The designs described here covered a surface formed by an N-terminal loop and the neighboring helices of the DUF2384 domain-containing protein from Pseudoalteromonas, a largely nonpolar face edged with charged side chains. None of these proteins was made or tested in a laboratory: the structures are models, and every effect on binding is a prediction.

Target sequence: MTRSNVNLESTESALVALKAFFSIMTQWRVSEEEQRILLGNPTNEVFETWKCGEATSLEKDVFMRISYVIGIYKNLMTLFPKQNQANEWLHKPNKAFDGSTALGLMLLGQTVHLREVRRYLDAQL

Starting binder, a 70-residue minibinder: QFFFEENSEAFVDFLLALAMVFLFGNGDVSESPEEDEKKFRKFLEEFNIDLSEETFQRVMKRFREIKKKR

On the target, L8 in the loop, V16, A20 and I24 along one helix, and F63, I70, Y73 and M77 on others supplied most of the nonpolar surface, with K19, K60, K74 and R118 adding positive charge. The starting binder met it with an N-terminal loop rich in phenylalanine, the first helix, part of the second, and its C-terminal residue, R70. Each design below was compared with the best one before it, called the parent.

The first design carried Q1N/E6P/A17G. In the binder's N-terminal loop, Q1 had no steady target contact and E6 lay against the target's S4; in helix 1, A17 touched the target's I70 and K74. The modelled interface improved greatly, and this design became the parent. P6 now rested on the target's N5, while G17 kept only a faint contact with I70 and K74. Replacing a charged side chain with a nonpolar one at position 6 may have suited the loop, but the three substitutions were not separated.

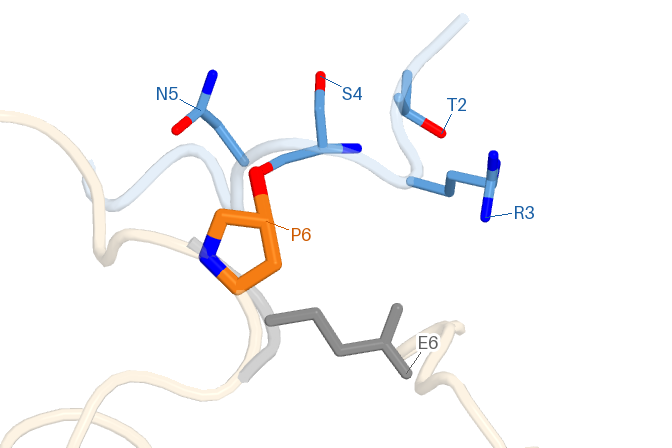
E6P in the binder (old side chain gray, new one orange) near the target's S4 and N5 (blue). These views use one predicted model apiece and draw its polar contacts as dashes; the text counts only contacts that most of the models share.

F3Y/M20V/F47E/D50K came next. The binder's F3 packed against the target's N5, V6 and N7, M20 against Y73 and K74, and F47 against L15, V16 and K19; D50 had no steady contact. This design was predicted to strengthen binding, a plain gain, and replaced the parent. Y3 moved to the target's S10, V20 added M77, E47 formed a salt bridge with K19, and K50 came loosely near N7. Opposite charges at E47 and K19 offer one plausible reason, though any of the four may have contributed.

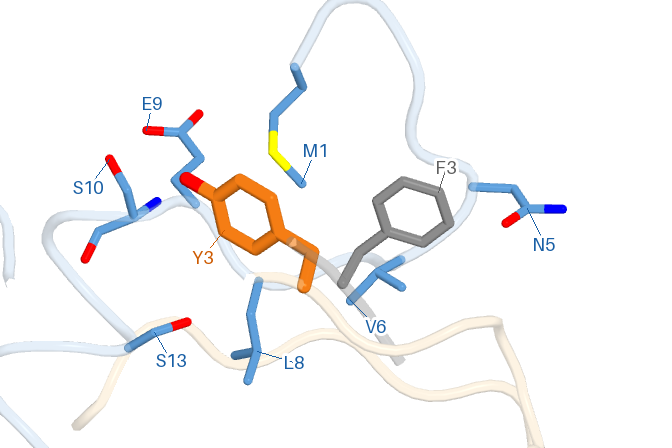
F3Y in the binder, beside the target's V6 and S10.

The next design combined Y3T/F4Y/R70I. Y3 packed on the target's S10 and F4 on F63, while the side chain of R70 hydrogen-bonded to the backbone of M77, F80 and P81. Binding was predicted to be severely impaired, and the parent was kept. T3 touched the target's V6 and N7, Y4 touched L8, and I70 only grazed M77 and P81. Isoleucine's side chain cannot form hydrogen bonds, which probably accounts for part of the loss.

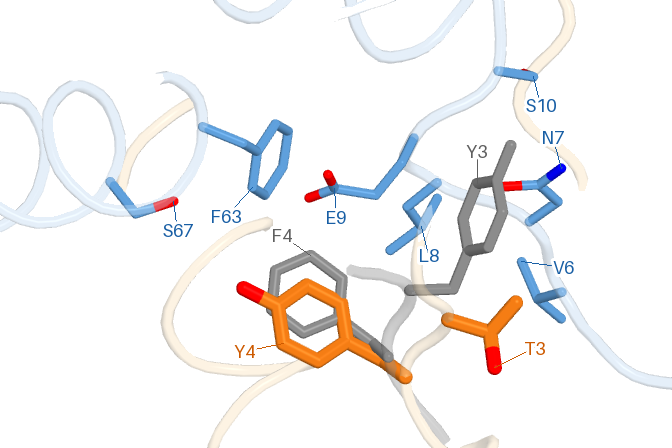
Y3T and F4Y in the binder, near the target's V6, N7, L8, S10 and F63.

In Y3K/V20E/K50L, the substitutions replaced Y3 on the target's S10, V20 on Y73, K74 and M77, and K50 close to N7. This design scored far below the parent, which stayed in place. K3 had no steady contact, E20 still lay on the same three target residues, and L50 came loosely near L8. Charge at position 20 may have fitted poorly beside Y73 and M77, but the contacts alone do not show it.

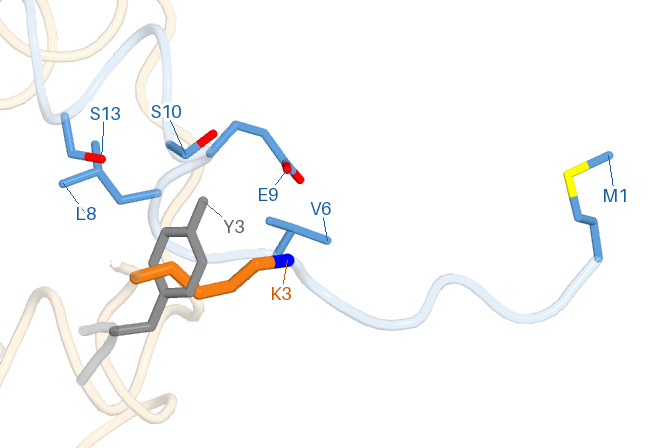
Y3K in the binder, with the target's S10 nearby.

F4Y/F14Y/F43V altered three aromatic positions: F4 sat on the target's F63, F14 on V16, A17, F63 and I70, and F43 on V16. Predicted binding was essentially unchanged, so the substitutions were not adopted. Y4 gained a backbone hydrogen bond with V6 and touched L8 as well as F63. Y14 kept F63 alone, and V43 had no steady contact. Tyrosine remains aromatic, which may be why position 14 tolerated it.

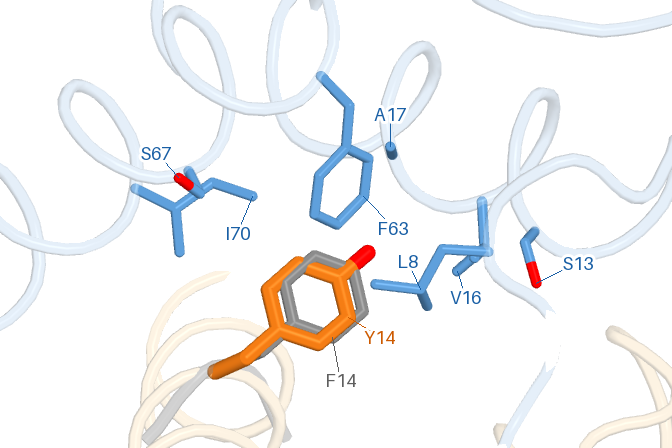
F14Y in the binder, among the target's V16, A17, F63 and I70.

E5N/N48K/K69I followed. The binder's E5 had no steady contact, N48 hydrogen-bonded to the target's E12, and K69, near the end of helix 3, sat loosely by T78. The computed result matched the parent, which was retained. N5 still made no steady contact, K48 approached E12 only loosely, and I69 packed on T78. The gain at T78 may have been offset by R70, which lost its packing on T78 and P81.

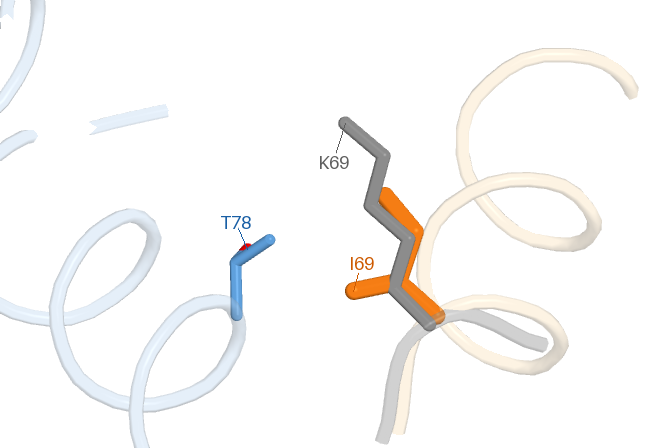
K69I in the binder, against the target's T78.

The C-terminus was altered again in Y3M/K69T/R70W. Y3 packed on the target's S10, K69 sat loosely by T78, and R70 held the backbone of M77, F80 and P81. The modelled interface deteriorated, and the parent stood. M3 moved to L8, T69 hydrogen-bonded to the backbone of T78, and W70 kept a hydrogen bond to M77 but not those to F80 and P81. Those two missing bonds offer a likely, though not isolated, reason.

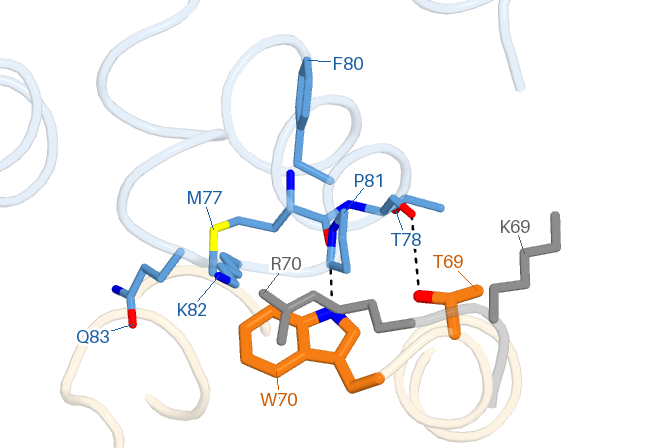
K69T and R70W in the binder, near the target's M77, T78, F80 and P81.

In E5H/V20R/F43Q/L51F, the parent residues E5 and L51 had no steady contact, V20 lay on the target's Y73, K74 and M77, and F43 lay on V16. A large loss was predicted, and none of the four was kept. The model gave no reliable placement for this binder, so its new contacts cannot be read. Arginine at position 20 would bring positive charge toward K74, a probable contributor.

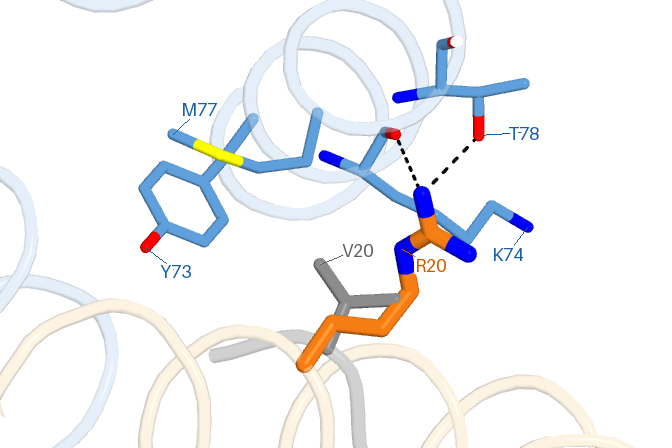
V20R in the binder, facing the target's Y73, K74 and M77.

The design with F43M/E47R/L51Q replaced F43 on the target's V16, E47 on V16 and K19 with its salt bridge to K19, and L51, which touched nothing steadily. It scored level with the parent, which was kept. M43 and Q51 had no steady contact, and R47 still packed on V16 and K19, now with like charges close together. New contacts from F22 to V16 and from N48 to E12 may have compensated.

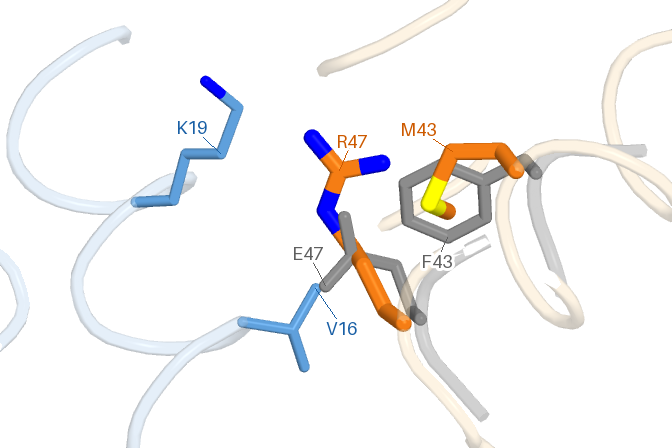
F43M and E47R in the binder, by the target's V16 and K19.

V20L/F43L/E47G changed V20 on the target's Y73, K74 and M77, F43 on V16, and E47 with its packing and salt bridge at K19. There was no meaningful predicted difference, and the parent remained. L20 kept K74 and M77, L43 kept V16, and G47 exchanged the salt bridge for backbone hydrogen bonding with S13. Leucine's nonpolar character probably made it an acceptable stand-in at positions 20 and 43.

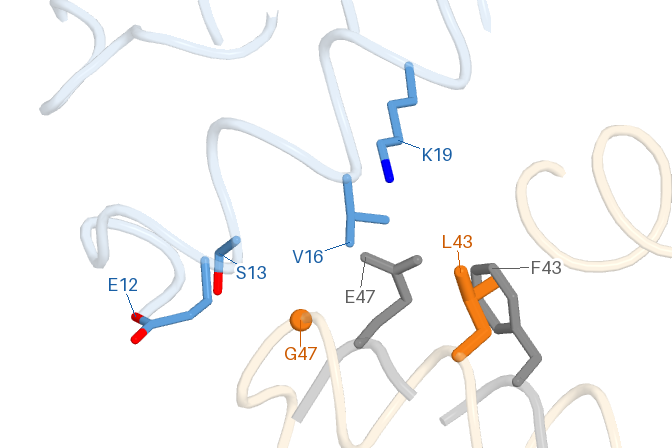
F43L and E47G in the binder, near the target's S13, V16 and K19.

F11M/F22R/E47R/R70G touched both ends of the interface. F11 packed on the target's L8, F22 on K19 and A20, and E47 on V16 and K19, while R70 held the backbone of M77, F80 and P81. Binding was predicted to weaken greatly, and the parent was not replaced. The modelled pose was too uncertain to assign contacts. Glycine has no side chain to replace arginine's hydrogen bonds, and arginine at 22 and 47 would add positive charge near K19.

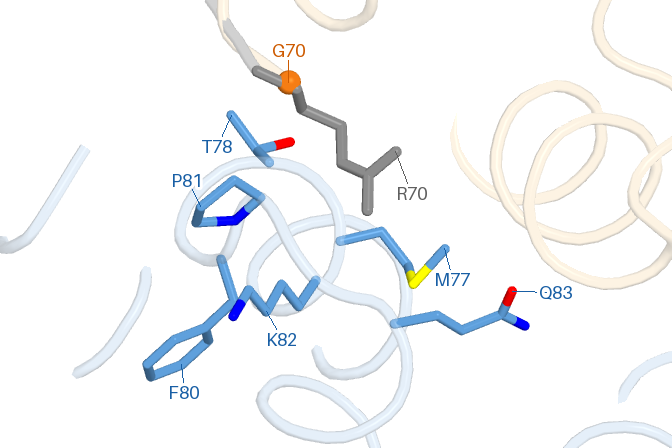
R70G in the binder, laid onto the earlier design's pose, near the target's M77, F80 and P81.

With Y3D/V21I/I49V, the residues replaced were Y3 on the target's S10, V21 on A20, I24 and Y73, and I49 on L8 and V16. The result was a predicted loss, and the parent carried on. D3 stayed only loosely near N7 and S10, I21 kept its contacts and added I70, and V49 retained a faint contact with V16. The shorter valine probably reached the target less well than isoleucine, though position 3 also weakened.

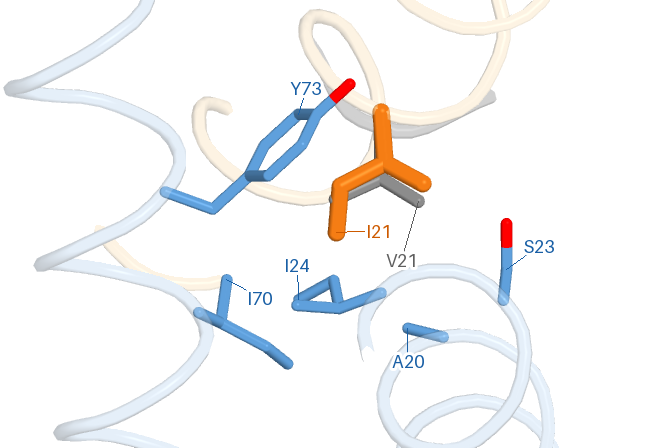
V21I in the binder, among the target's A20, I24, I70 and Y73.

D13Q/L16M/V21I lay entirely in helix 1. D13 formed salt bridges with the target's K74 and R118, L16 packed on K74, and V21 packed on A20, I24 and Y73. This design scored below the parent and was set aside. Q13 came only loosely near K74, M16 stayed on K74, and I21 again added I70. Uncharged glutamine cannot form a salt bridge, the likeliest reason visible in the contacts.

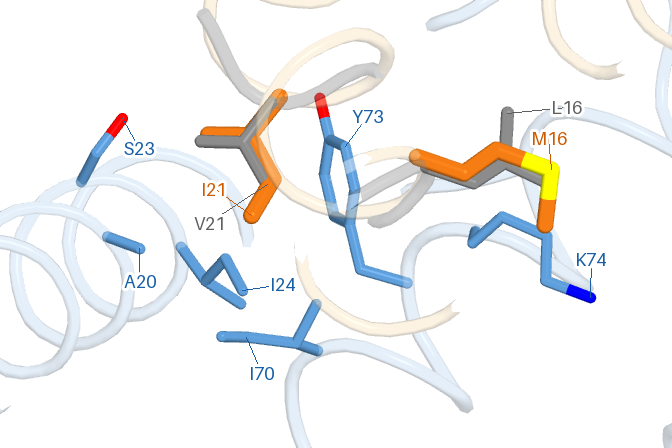
L16M and V21I in the binder, near the target's A20, I24, I70, Y73 and K74.

F2S/F11A/E37K replaced F2, which sat loosely by the target's S10 and K60, F11, which packed on L8, and E37, which had no steady contact. Predicted binding held steady, and the parent was unchanged. S2 came loosely near L8 and S10, A11 only grazed L8, and K37 remained without a steady contact. F4 gained packing on L8, which may have made up for the lost aromatic bulk.

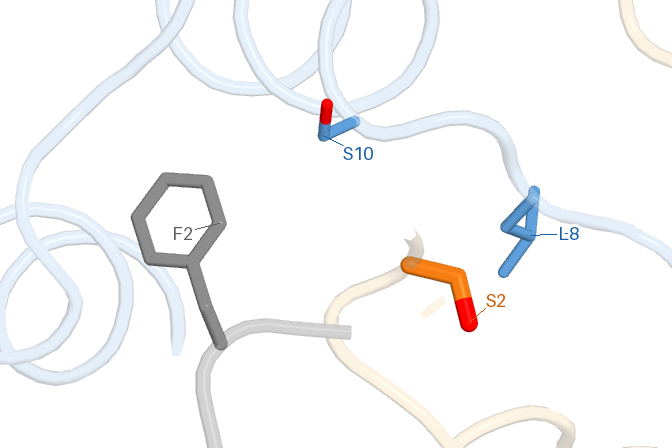
F2S in the binder, the old binder laid onto the new pose, near the target's L8 and S10.

The design Y3F/V21R/K50D altered Y3 on the target's S10, V21 on A20, I24 and Y73, and K50 near N7. Its modelled interface deteriorated sharply, leaving the parent in place. F3 turned to F63, R21 hydrogen-bonded to S23 while packing on S23, I24 and Y73, and D50 came near E9. The hydrogen bond probably did not repay the cost of placing a charge in a largely nonpolar pocket.

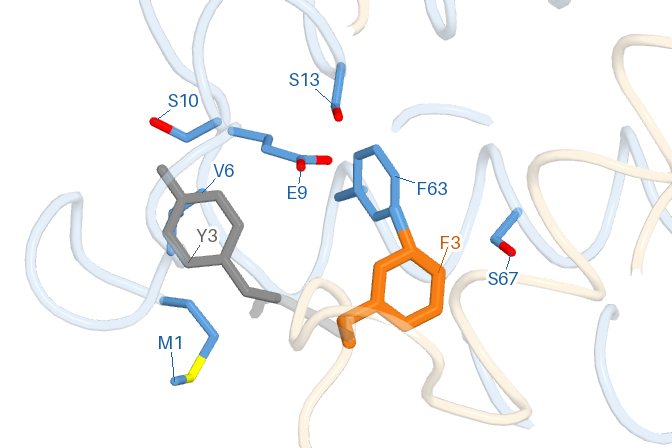
Y3F in the binder, near the target's S10 and F63.

F11M/F24I/I49L exchanged three nonpolar residues: F11 on the target's L8, F24 on M77, and I49 on L8 and V16. The design was predicted to improve binding by a clear margin and became the new parent. M11 touched N7 as well as L8, I24 kept M77, and L49 added E12 to L8 and V16. These nonpolar side chains may simply have fitted the surface better, but their shares cannot be separated.

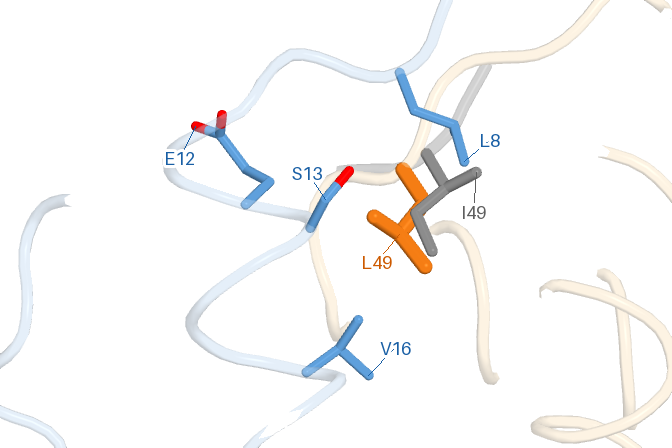
I49L in the binder, packed near the target's L8, E12 and V16.

Working from that parent, M11F/L18M/L51I replaced M11 on the target's N7 and L8, L18 on V16, and L51, which came loosely near V6. A predicted loss followed, and the parent was retained. F11 had no steady contact and neither did I51, whereas M18 kept V16 and added A20 and I70. The weakened nonpolar contact at L8, where F2 also lost its packing, may have outweighed what M18 gained.

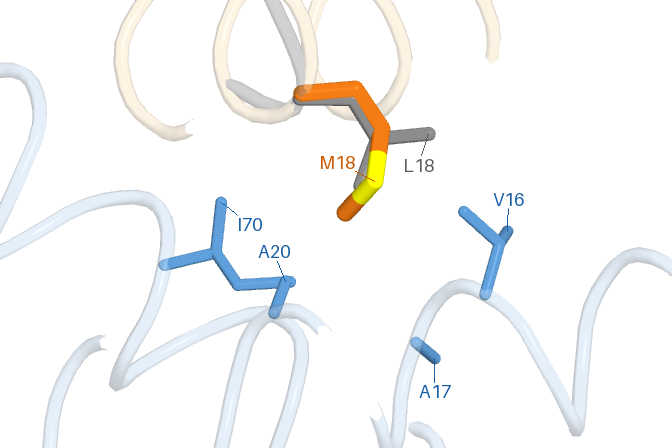
L18M in the binder, near the target's V16, A20 and I70.

In N26E/E47V/K69R, the parent's N26 sat loosely by the target's S23, and E47 packed on V16 and K19 with a salt bridge to K19. K69 packed on T78 and hydrogen-bonded to the backbone of L125. The design scored about the same as the parent and did not displace it. E26 hydrogen-bonded to S23, V47 kept only V16, and R69 retained its earlier contacts while adding packing on L125. Arginine preserves lysine's positive charge, consistent with position 69 tolerating the change.

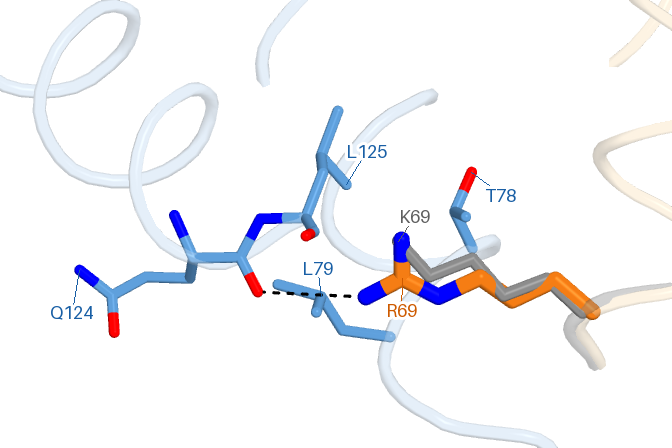
K69R in the binder, near the target's T78 and L125.

F14M/L49M/L51M replaced F14 on the target's L8, V16, A17, F63 and I70, L49 on L8, E12 and V16, and L51 near V6. Binding was predicted to be impaired, and the parent held. M14 touched only S67 and I70, M49 kept only V16, and M51 sat loosely by S4 and V6. Methionine lacks phenylalanine's aromatic ring, which may have left the nonpolar pocket at position 14 less well filled.

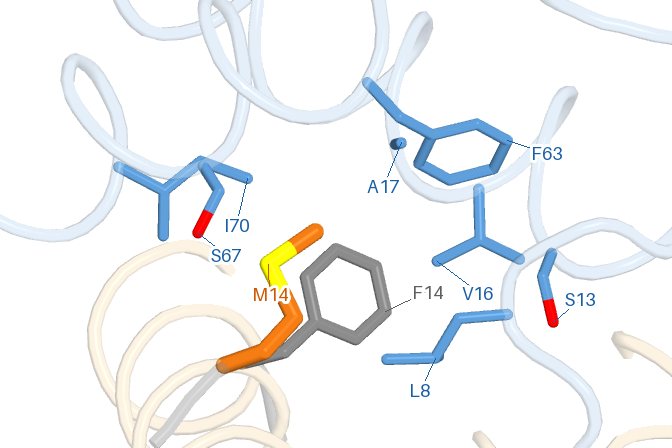
F14M in the binder, near the target's L8, V16, A17, F63, S67 and I70.

The best design was therefore the one that introduced F11M/F24I/I49L. It also carried Q1N/E6P/A17G and F3Y/M20V/F47E/D50K, and it showed a large predicted gain over the starting binder.

Final binder: NFYFEPNSEAMVDFLLGLAVVFLIGNGDVSESPEEDEKKFRKFLEEENLKLSEETFQRVMKRFREIKKKR

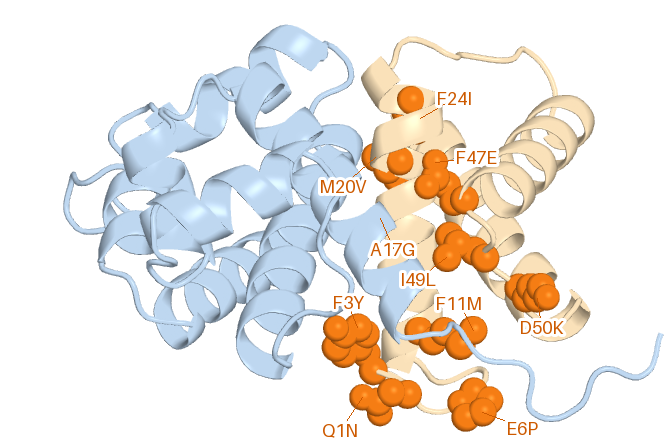
The whole final complex, with the target pale blue, the binder pale orange, and the side chains that differ from the start shown as orange spheres.

Taken together, the predictions favored a binder that laid a nonpolar first helix across this target and anchored its C-terminus with arginine. At position 14, an aromatic side chain suited the pocket around V16, A17, F63 and I70: tyrosine was tolerated, while methionine appeared in a weaker design. At position 20, valine or leucine suited Y73, K74 and M77, and both designs with a charge there fared far worse. Valine was the best residue seen at position 21; isoleucine and arginine appeared only in weaker designs, always with other changes. Position 43 accepted several nonpolar residues near V16.

R70 was the clearest polar anchor. Its side chain reached the backbone of M77, F80 and P81, and every design that replaced it scored lower, although never through that change alone. D13 was best kept acidic to face K74 and R118, on the evidence of one combined design. Y3 was likewise never improved upon, but its neighbors always changed with it. Leucine at position 49 looked favorable beside L8, E12 and V16, whereas valine and methionine accompanied losses.

Other positions were more forgiving. E47 could pair with K19, yet glycine, valine and even arginine there each appeared in a design that matched its parent, so that salt bridge seemed dispensable. Position 11 remained unsettled: methionine was in the best design, but alanine had been tolerated in the earlier parent. The main things to avoid were charges at positions 20 and 21 and the loss of arginine at the C-terminus.